How can a small helical binder cover exposed nonpolar side chains while satisfying the polar groups between them? That is the problem posed by this site on a Halomonas pili assembly chaperone N-terminal domain-containing protein, where strands bearing valine, leucine, glutamine and arginine adjoin proline-rich loops. All structures and binding outcomes here are computed, not measured.

Target: MTFHWVKTAFLALGLSVLVTGQSQAAVTISGSRVIYPAEQQHVGIELSNSSGTPVLVQSWLDSGDATLQPGEEALPFVITPPVARVEAHAGQTLRLAYIGHNLPQDRESLFWLNVLEIPPKATSSEDLNTLQVALRTRIKVLFRPEGLQGSLSQAAEGLQWRWGSMTPGGQELIAENVSPYYVNLANLQVTWSGGSNSVEAAPVPPMGQQVFVVKNLQSSPSGANISGDWINDYGATTAIRYPL

Starting 70-residue minibinder: SIPKEISKKLFESNLAQAKSLAKKYPEKKKELKEIFAEALKDLEKTLKEKYPDIGDVGLEDYLSKLDKII

Here is the predicted structure of the unmutated complex.
Amino acid sequence: MTFHWVKTAFLALGLSVLVTGQSQAAVTISGSRVIYPAEQQHVGIELSNSSGTPVLVQSWLDSGDATLQPGEEALPFVITPPVARVEAHAGQTLRLAYIGHNLPQDRESLFWLNVLEIPPKATSSEDLNTLQVALRTRIKVLFRPEGLQGSLSQAAEGLQWRWGSMTPGGQELIAENVSPYYVNLANLQVTWSGGSNSVEAAPVPPMGQQVFVVKNLQSSPSGANISGDWINDYGATTAIRYPL
Amino acid sequence: SIPKEISKKLFESNLAQAKSLAKKYPEKKKELKEIFAEALKDLEKTLKEKYPDIGDVGLEDYLSKLDKII
């Protein structure tokens, strides 16, 4: 009596486990960003294939426009190999080499590495273009000249914030960065006595400024603070707060 | 065929990069020619390993185009 329906309940519970299908790229990049010291002739970037089948990848850099195809902009870098076969459960090292001479030597320059996994079968060239977004990994590359003043923590701590213009999309915030480093931010919020709003983060360029739009905020409240995280070379976050 | 379309796109992407870089960095043309010639040879090898039935991908034509661009 008890043993029979306990068996039935156990089998029914076991059969109710549904496997949700998910699709993701089998190739990953080691690390969340690449630091390129300007004095280096090249840097290594590690790829890893977690799947049980060989994968073909294409790699290239862009300067901020993710819609550009390889070769549509001439950046002073070469990736070797630009197309690689990564064996099942194996790695592949890309070599990124700076071949230019005109990048600023008094501040960082920011680029993005793209790694596109080429699907094993596609029915048309339109299918290949559509899948590019789904199978493409994109990480920051920071070109860092030797001898830059200060540190990343000092650059992050030294950001100066002010209210900008009111726009139809919301109130603008402006971050000014007088340092030679990009300040990379996450989890950005503006907070005041009446509430808080999330802000979509963006890098604050060296010796420049970044404008943020605070959606659904139609005023510039007094006594506000900016809070969030700054991100270091290893992708680690540190909480930070700014007066506004 | 789809493998041939993939092959053509990847070869042309490499040539477009070589052309753009050689135009912008003419002092590097010799180095760029060597780098991209090796890249095109490696691409042929990789495509034939991935798509064993692909046949001739036209490597010599692409190497000739590289010489003309650079």
């Amino acid at each position: 009596m008890t043993f029979h329906w306990v068996k039935t309940a156990f089998l029914a519970l076991g059969l109710s486990v549904l496997v949700t299908g998910q699709s993701q790229a089998a190739v990953t990049i080691s690390g969340s960003r690449v630091i390129y010291p300007a004095e280096q002739q090249h840097v290594g970037i590690e790829l890893s294939n977690s799947s049980g089948t060989p994968v073909l990848v294409q790699s290239w850099l862009d300067s901020g426009d993710a819609t550009l195809q390889p070769g549509e902009e001439a950046l002073p870098f070469v990736i070797t190999p630009p197309v690689a076969r990564v064996e099942a459960h194996a790695g592949q090292t890309l070599r990124l080499a700076y071949i230019g001479h005109n990048l600023p030597q008094d501040r960082e320059s920011l680029f993005w590495l793209n790694v596109l996994e080429i699907p094993p079968k596609a029915t048309s060239s339109e299918d290949l273009n559509t899948l590019q977004v789904a199978l493409r990994t994109r990480i920051k590359v920071l070109f860092r000249p030797e001898g830059l003043q200060g540190s990343l923590s000092q650059a992050a701590e030294g950001l100066q914030w002010r209210w900008g213009s009111m726009t139809p999309g919301g109130q603008e915030l402006i971050a000014e960065n007088v340092s030679p480093y990009y300040v990379n931010l996450a989890n950005l919020q503006v907070t005041w006595s009446g509430g808080s709003n999330s802000v979509e983060a963006a890098p604050v360029p060296p010796m420049g400024q970044q404008v943020f739009v605070v959606k659904n905020l139609q005023s510039s409240p007094s006594g506000a603070n900016i809070s969030g995280d700054w991100i270091n070379d290893y992708g680690a976050t540190t909480a930070i707060r700014y007066p506004l | 065929s789809i493998p041939k379309e993939i092959s053509k796109k990847l070869f042309e992407s490499n040539l477009a990069q070589a052309k753009s870089l050689a135009k912008k960095y003419p002092e590097k043309k010799k180095e760029l020619k060597e780098i991209f010639a090796e890249a095109l040879k490696d691409l042929e090898k990789t495509l034939k390993e991935k798509y064993p039935d692909i046949g001739d991908v036209g490597l010599e034509d692409y190497l000739s185009k590289l010489d003309k661009i650079i």

Each trial alters the template, the best design so far. Mutated residues belong to the binder, and their contact partners to the target.

## Trial 1

Ile2 in helix 1 rests on target Ala122, Thr123 and Ser124, loop residue Tyr25 on Pro76, and Thr46 in helix 2 on Leu56 and Arg85. What do p.Ile2Arg, p.Tyr25Trp and p.Thr46Ser do?

Result: The variant is predicted to bind worse. It cannot be placed reliably, so contacts offer no explanation.

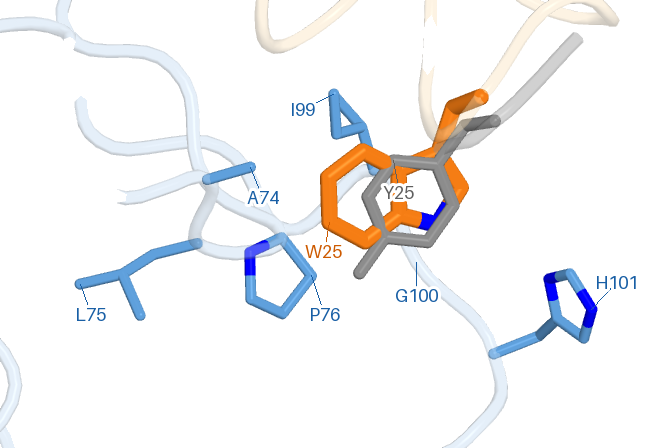
p.Tyr25Trp near target Pro76 and Ile99, with the old side chain gray, the new one orange and target residues blue. Only one of the repeated predictions is pictured each time, with dashes for its possible hydrogen bonds; some don't hold up in repeat predictions, and the text doesn't count them.

## Trial 2

Tyr25 meets target Pro76, Lys28 meets Ile99, Leu32 grazes Val78 and Ile99, and Lys50 lies against Leu56. What follows from p.Tyr25His, p.Lys28Trp, p.Leu32Tyr and p.Lys50Tyr?

Result: The modelled interaction gets much weaker, with no dependable pose. The added rings may crowd the binder's loop and helix 2.

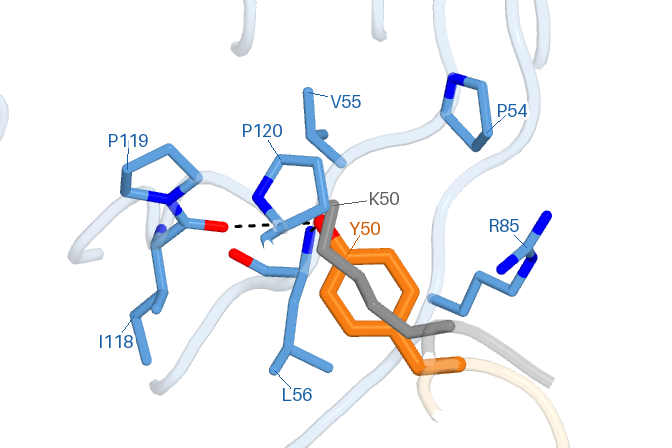
p.Lys50Tyr near target Leu56 and Pro120.

## Trial 3

Tyr25 covers target Pro76, while Thr46 touches Leu56 and Arg85. How do p.Tyr25Val and p.Thr46Ile fare?

Result: This design is predicted to bind much better and becomes the template. Both positions keep their partners, Val25 adds Ile99, Ile46 adds Ala84, and binder Leu21 settles against Pro76 and Val78. Broader nonpolar burial probably helps, though neither mutation is tested alone.

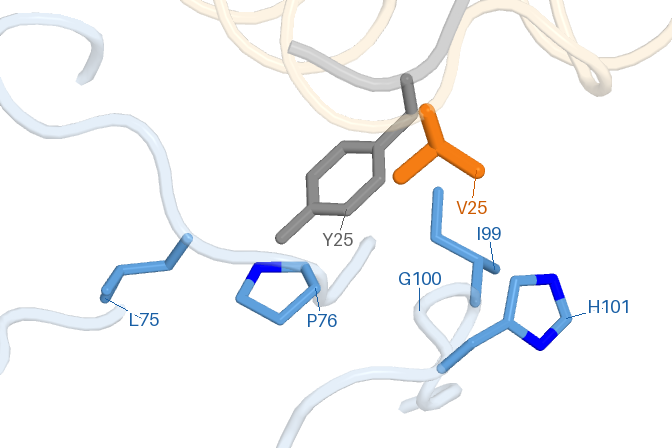
p.Tyr25Val near target Pro76 and Ile99.

## Trial 4

Ile2 lies along target Ala122 to Ser124, and Leu47 in helix 2 brushes Leu56. What happens with p.Ile2Pro and p.Leu47Glu?

Result: Predicted binding is much worse, and the placement uncertain. Proline may lose isoleucine's packing, while glutamate may bring charge against a nonpolar surface.

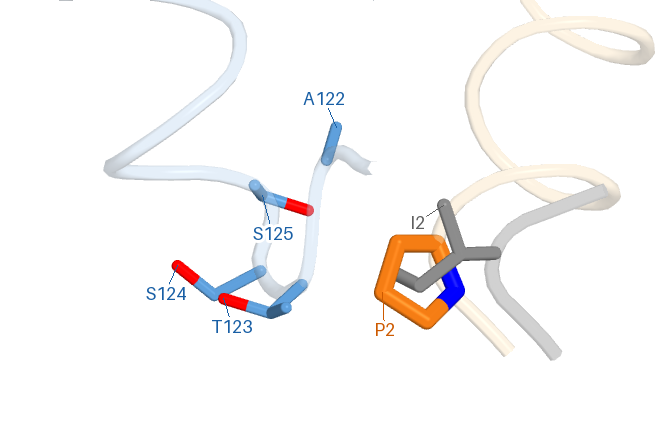
p.Ile2Pro, laid onto the template's pose, near target Ala122 to Ser125.

## Trial 5

Leu21 contacts target Pro76 and Val78, Lys24 contacts Ala74 and Pro76, Leu32 meets Ile99, and Ala39 meets Pro82. What comes of p.Leu21Trp, p.Lys24Gln, p.Leu32Arg and p.Ala39Ile?

Result: The modelled interaction weakens sharply, leaving no trustworthy arrangement. Extra bulk and a charge beside Ile99 are plausible causes.

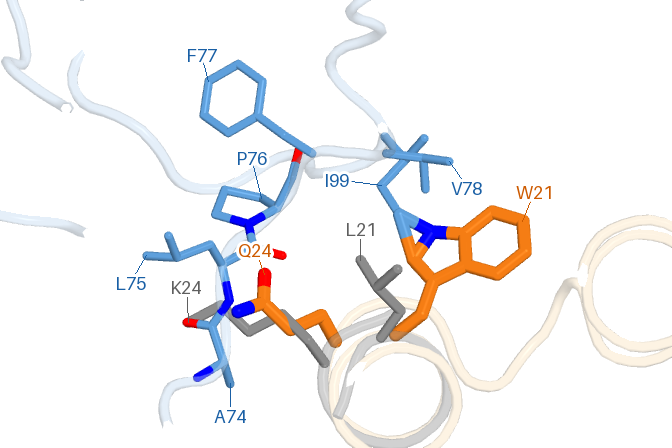
p.Leu21Trp and p.Lys24Gln near target Ala74, Pro76 and Val78.

## Trial 6

Ile6 touches target Ile118 and Leu128, Leu21 and Lys24 share Pro76, and Lys50 meets Leu56. How do p.Ile6Tyr, p.Leu21Ile, p.Lys24Phe and p.Lys50Ile compare?

Result: The design is predicted to bind much worse. Tyr6 keeps its partners, Ile21 trades Pro76 for Ile99, Phe24 adds Leu75 and Ile50 adds Pro120. However, binder Leu10 leaves Gln58 and binder Glu49 loses a salt bridge to Arg85, suggesting a poorer overall fit.

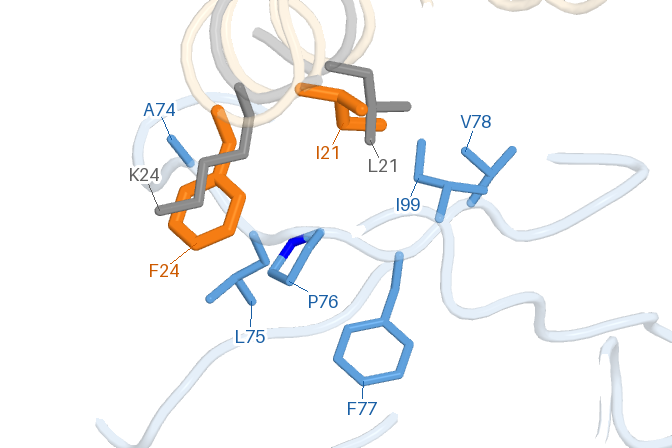
p.Leu21Ile and p.Lys24Phe near target Ala74 to Val78.

## Trial 7

Ile2 spans target Ala122 to Ser124, while loop residue Lys28 scarcely reaches Ile99. What do p.Ile2Val and p.Lys28Ile change?

Result: The modelled interaction gets much weaker. Ile28 rests on Ile99, but Val2 retains only Ser124, and binder Ile6 and Leu10 lose Ile118 and Gln58 respectively. The shorter valine may loosen helix 1.

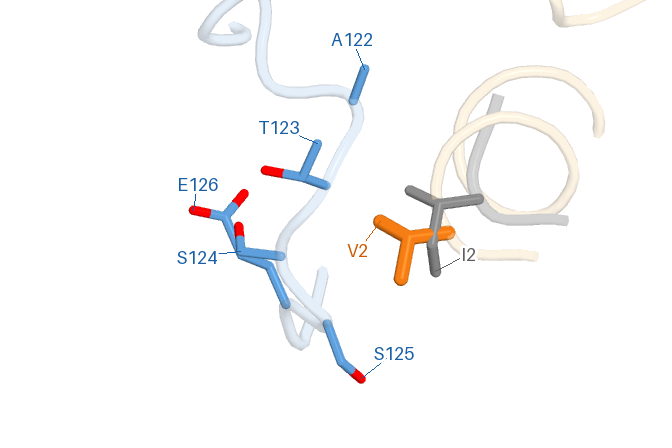
p.Ile2Val near target Ala122 to Ser124.

## Trial 8

In helix 1, Glu5 hydrogen-bonds to target Ser125, and Ile6 sits against Ile118 and Leu128. What about p.Glu5Arg and p.Ile6Tyr?

Result: Much worse binding is predicted. Tyr6 holds the same partners, Arg5 finds no steady one, and binder Ile2 loses Ser124. Binder Leu10 leaves Gln58, as in trial 6, so tyrosine may displace the helix.

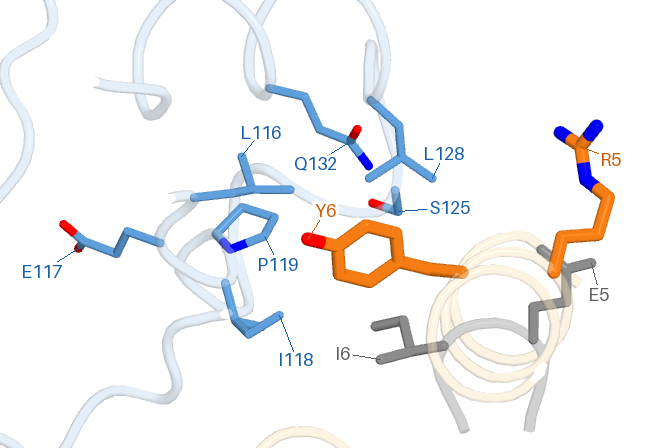
p.Ile6Tyr and p.Glu5Arg near target Ile118, Ser125 and Leu128.

## Trial 9

Glu5 hydrogen-bonds to target Ser125 and Ser20 to the Gly71 backbone, Lys28 skims Ile99, and Leu43 covers Val83. How do p.Glu5Asp, p.Ser20Gln, p.Lys28Ile and p.Leu43His fare?

Result: The modelled interaction is far weaker, without a reliable pose. Altered hydrogen-bond reach or a polar ring against Val83 could be responsible.

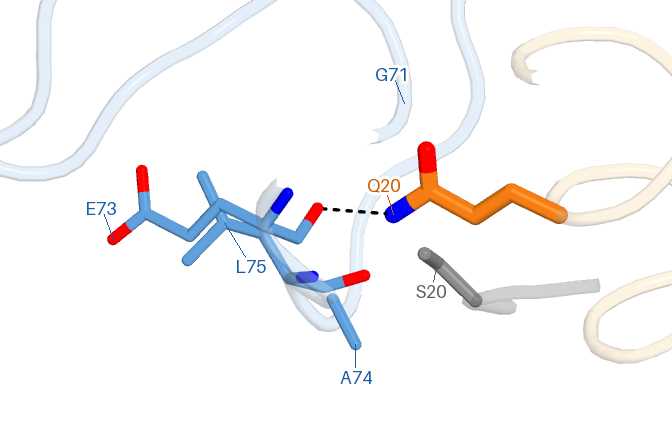
p.Ser20Gln near target Gly71 and Ala74.

## Trial 10

Glu5 bonds to target Ser125, while Lys24, ending helix 1, lies over Ala74 and Pro76. What follows from p.Glu5His and p.Lys24Phe?

Result: The variant is predicted to bind much worse. Phe24 keeps those partners, but His5 only grazes Ser125 and Leu128. Binder Ile6 loses Ile118 and binder Leu21 loses Pro76, so both lost hydrogen bonding and looser packing may contribute.

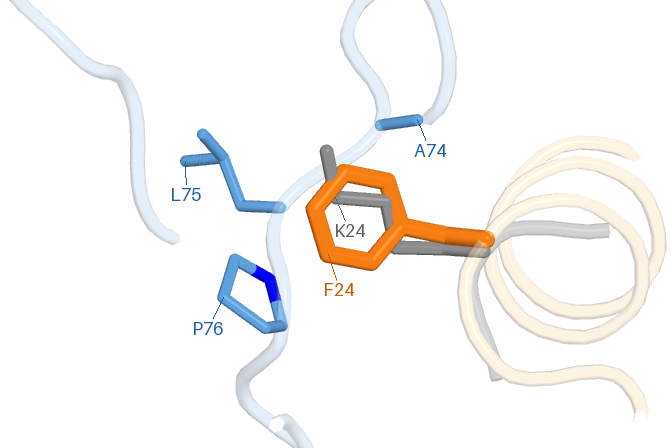
p.Lys24Phe near target Ala74 to Pro76.

## Trial 11

Val25 touches target Pro76 and Ile99, Glu34 has no steady partner, and Lys50 meets Leu56. What do p.Val25Tyr, p.Glu34Lys and p.Lys50Phe do?

Result: The modelled interaction gets stronger, and all three mutations enter the template. Phe50 nestles among Pro54, Val55, Leu56, Arg85 and Pro120, Tyr25 covers Leu75 and Pro76, and Lys34 stays unengaged. Burial of the Phe50 ring plausibly outweighs packing lost at binder Ser20 and Leu21, although its effect is not isolated.

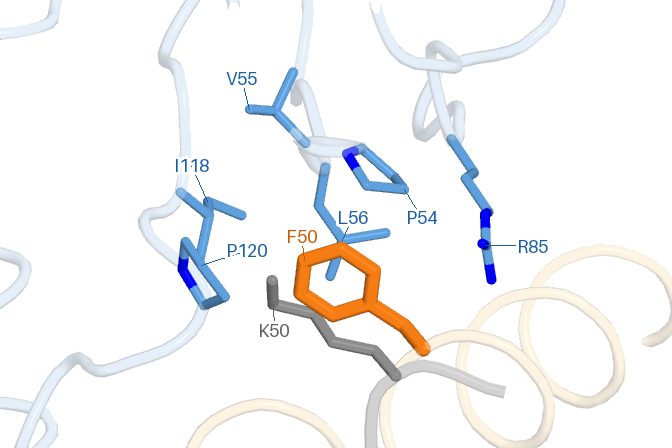
p.Lys50Phe near target Pro54, Leu56, Arg85 and Pro120.

## Trial 12

Loop residue Glu27 brushes target His101, and Phe50 occupies the patch around Leu56. What happens with p.Glu27Ile and p.Phe50Tyr?

Result: Predicted binding is about the same, so the template stays. Ile27 makes no lasting contact. Tyr50 hydrogen-bonds to the Leu56 and Ile118 backbones but leaves Pro54 and Arg85, perhaps an even trade.

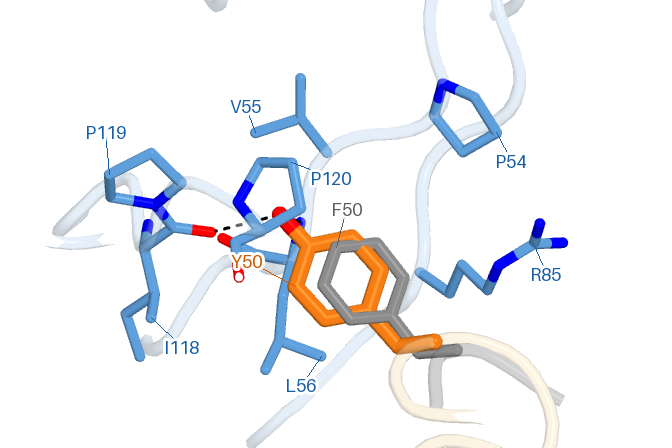
p.Phe50Tyr near target Leu56, Ile118 and Pro120.

## Trial 13

Tyr25 rests on target Leu75 and Pro76, and Ile46 on Ala84 and Arg85. How do p.Tyr25Phe and p.Ile46Leu compare?

Result: The modelled interaction is essentially unchanged, and the template is kept. Phe25 adds Ile99, and Leu46 adds Leu56 and Val83. Both positions seem to tolerate similar side chains without profiting from extra contact.

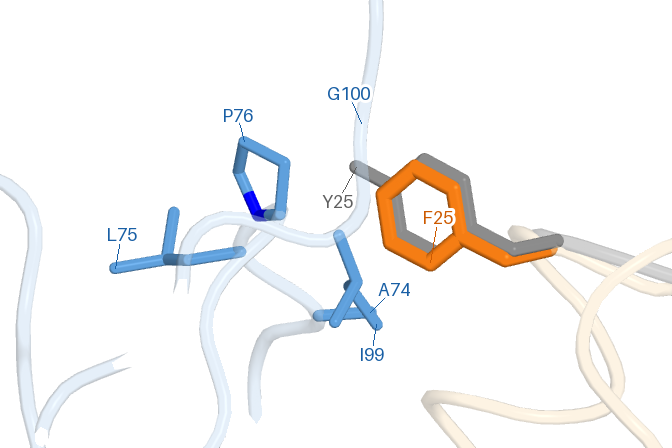
p.Tyr25Phe near target Leu75, Pro76 and Ile99.

## Trial 14

Leu10 contacts target Gln58, Val83 and Ile118, Ala16 skims Pro70 and Gly71, and Ile46 meets Ala84 and Arg85. What comes of p.Leu10Asp, p.Ala16Lys and p.Ile46Glu?

Result: The design is predicted to bind far worse and has no credible placement. Stripping water from carboxylates at formerly nonpolar contacts is probably costly.

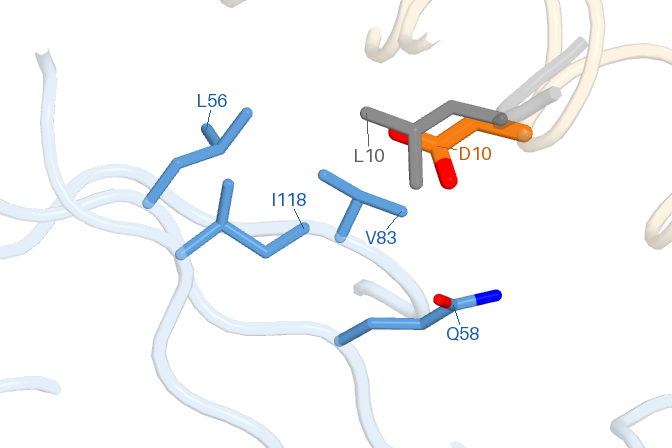
p.Leu10Asp near target Gln58, Val83 and Ile118.

## Trial 15

Pro3 lacks a steady partner, while the Glu49 backbone hydrogen-bonds to target Arg85. What do p.Pro3Asp and p.Glu49Asp change?

Result: Predicted binding holds roughly level, and neither mutation is kept. Asp3 meets Lys121 while Asp49 hardly reaches Arg85, changes that may cancel.

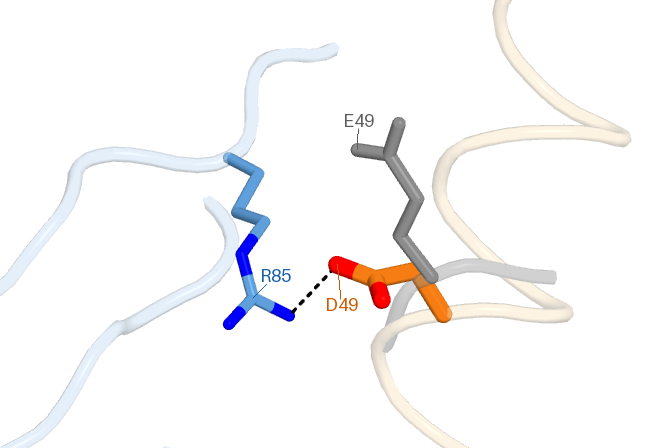
p.Glu49Asp near target Arg85.

## Trial 16

Leu10 and Leu43 converge on target Val83, Ser20 grazes Gly71, Glu73 and Ala74, and Glu27 brushes His101. What about p.Leu10Ser, p.Ser20Thr, p.Glu27Tyr and p.Leu43Ala?

Result: The modelled interaction gets much weaker. Thr20 and Tyr27 hydrogen-bond to the Gly71 and Ile99 backbones respectively, but Ser10 and Ala43 scarcely reach the target. Those bonds apparently cannot replace the leucines' packing.

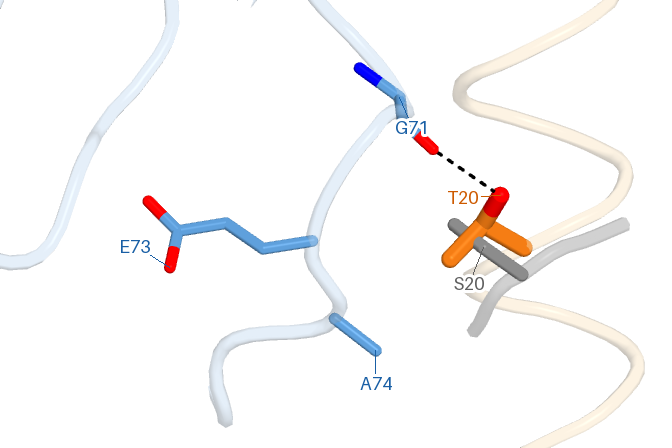
p.Ser20Thr near target Gly71 and Ala74.

## Trial 17

Asn14 skims target Pro82 and Val83, Leu21 lightly touches the region around Val78, Ala37 has no steady partner, and Ile46 meets Ala84 and Arg85. How do p.Asn14Leu, p.Leu21Lys, p.Ala37Val and p.Ile46Thr fare?

Result: This variant is predicted to bind better and becomes the template. Leu14 rests on Pro82, and Lys21 lies against Val78 while hydrogen-bonding to the Leu75 and Phe77 backbones. Val37 stays unengaged, and Thr46 keeps the same partners. Lysine's hydrocarbon stem and amine tip may suit this mixed surface, though the mutations' effects cannot be separated.

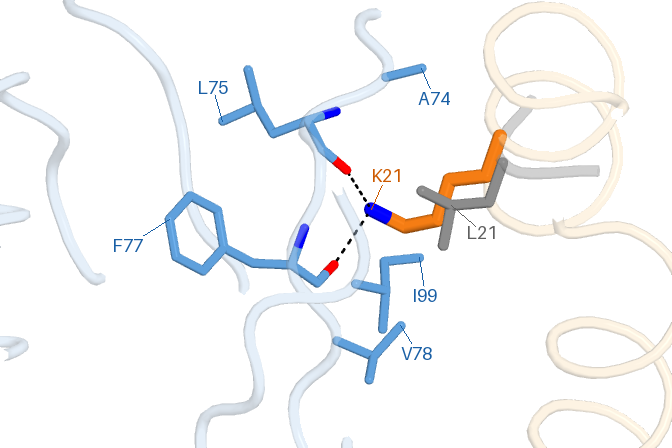
p.Leu21Lys near target Leu75, Phe77 and Val78.

## Trial 18

Ala16 grazes target Pro70 and Gly71, Tyr25 covers Ala74 to Pro76, Phe50 fills the Leu56 patch, and Tyr51 brushes its edge. What follows from p.Ala16Val, p.Tyr25Ala, p.Phe50Arg and p.Tyr51Leu?

Result: Predicted binding is much worse, with no dependable pose. Loss of aromatic packing is a likely cause.

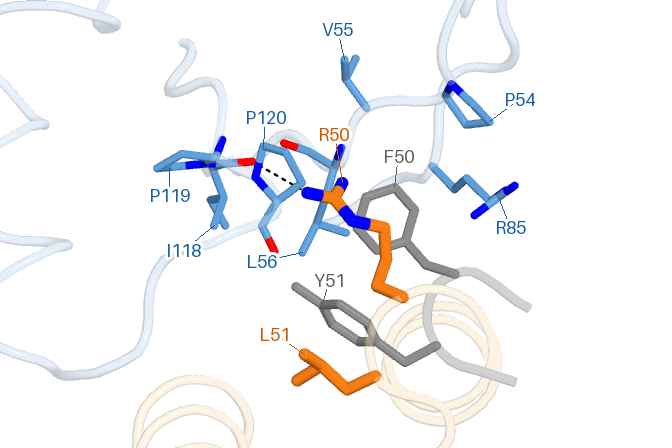
p.Phe50Arg and p.Tyr51Leu near target Leu56, Arg85 and Pro120.

## What the target wants

The best design comes from trial 17 and is predicted to bind much better than the start, with a confidently modelled interface. It carries p.Asn14Leu, p.Leu21Lys, p.Glu34Lys, p.Ala37Val and p.Lys50Phe, while positions 25 and 46 are back to their starting residues.

Final sequence: SIPKEISKKLFESLLAQAKSKAKKYPEKKKELKKIFVEALKDLEKTLKEFYPDIGDVGLEDYLSKLDKII

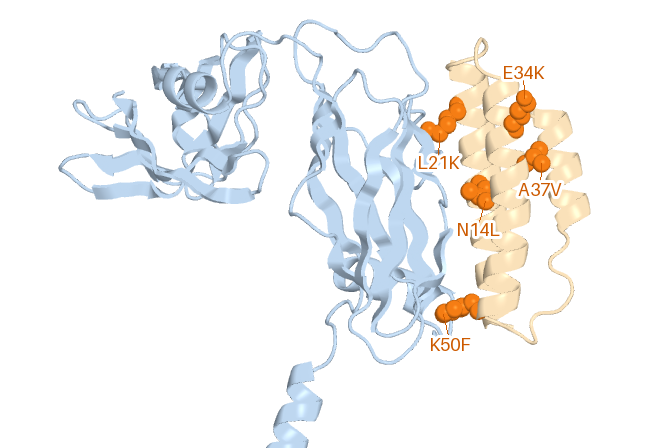
The final complex, with the target pale blue, the binder pale orange and side chains that differ from the start as orange spheres.

The predictions favor aliphatic binder residues over the target's nonpolar surface: Leu10 and Leu43 on Val83, Leu14 and Ala39 on Pro82, Ile6 on Ile118, and Ile2 along Ala122 to Ser124. Binder position 50 suits phenylalanine or tyrosine beside target Leu56. Position 25 accepts tyrosine, phenylalanine or valine over target Pro76, and position 46 accepts threonine, isoleucine or leucine.

Hydrogen bonds complete the modelled interface, from binder Ser13 to target Gln58 and from binder Ser20, Lys21, Lys24 and Tyr25 to the target backbone between Gly71 and Phe77. Although mutations always come in groups, the predictions argue against shrinking binder Leu10 and Leu43 or making them polar, replacing Ile2 or Glu5, and placing aromatic rings at positions 6 or 24.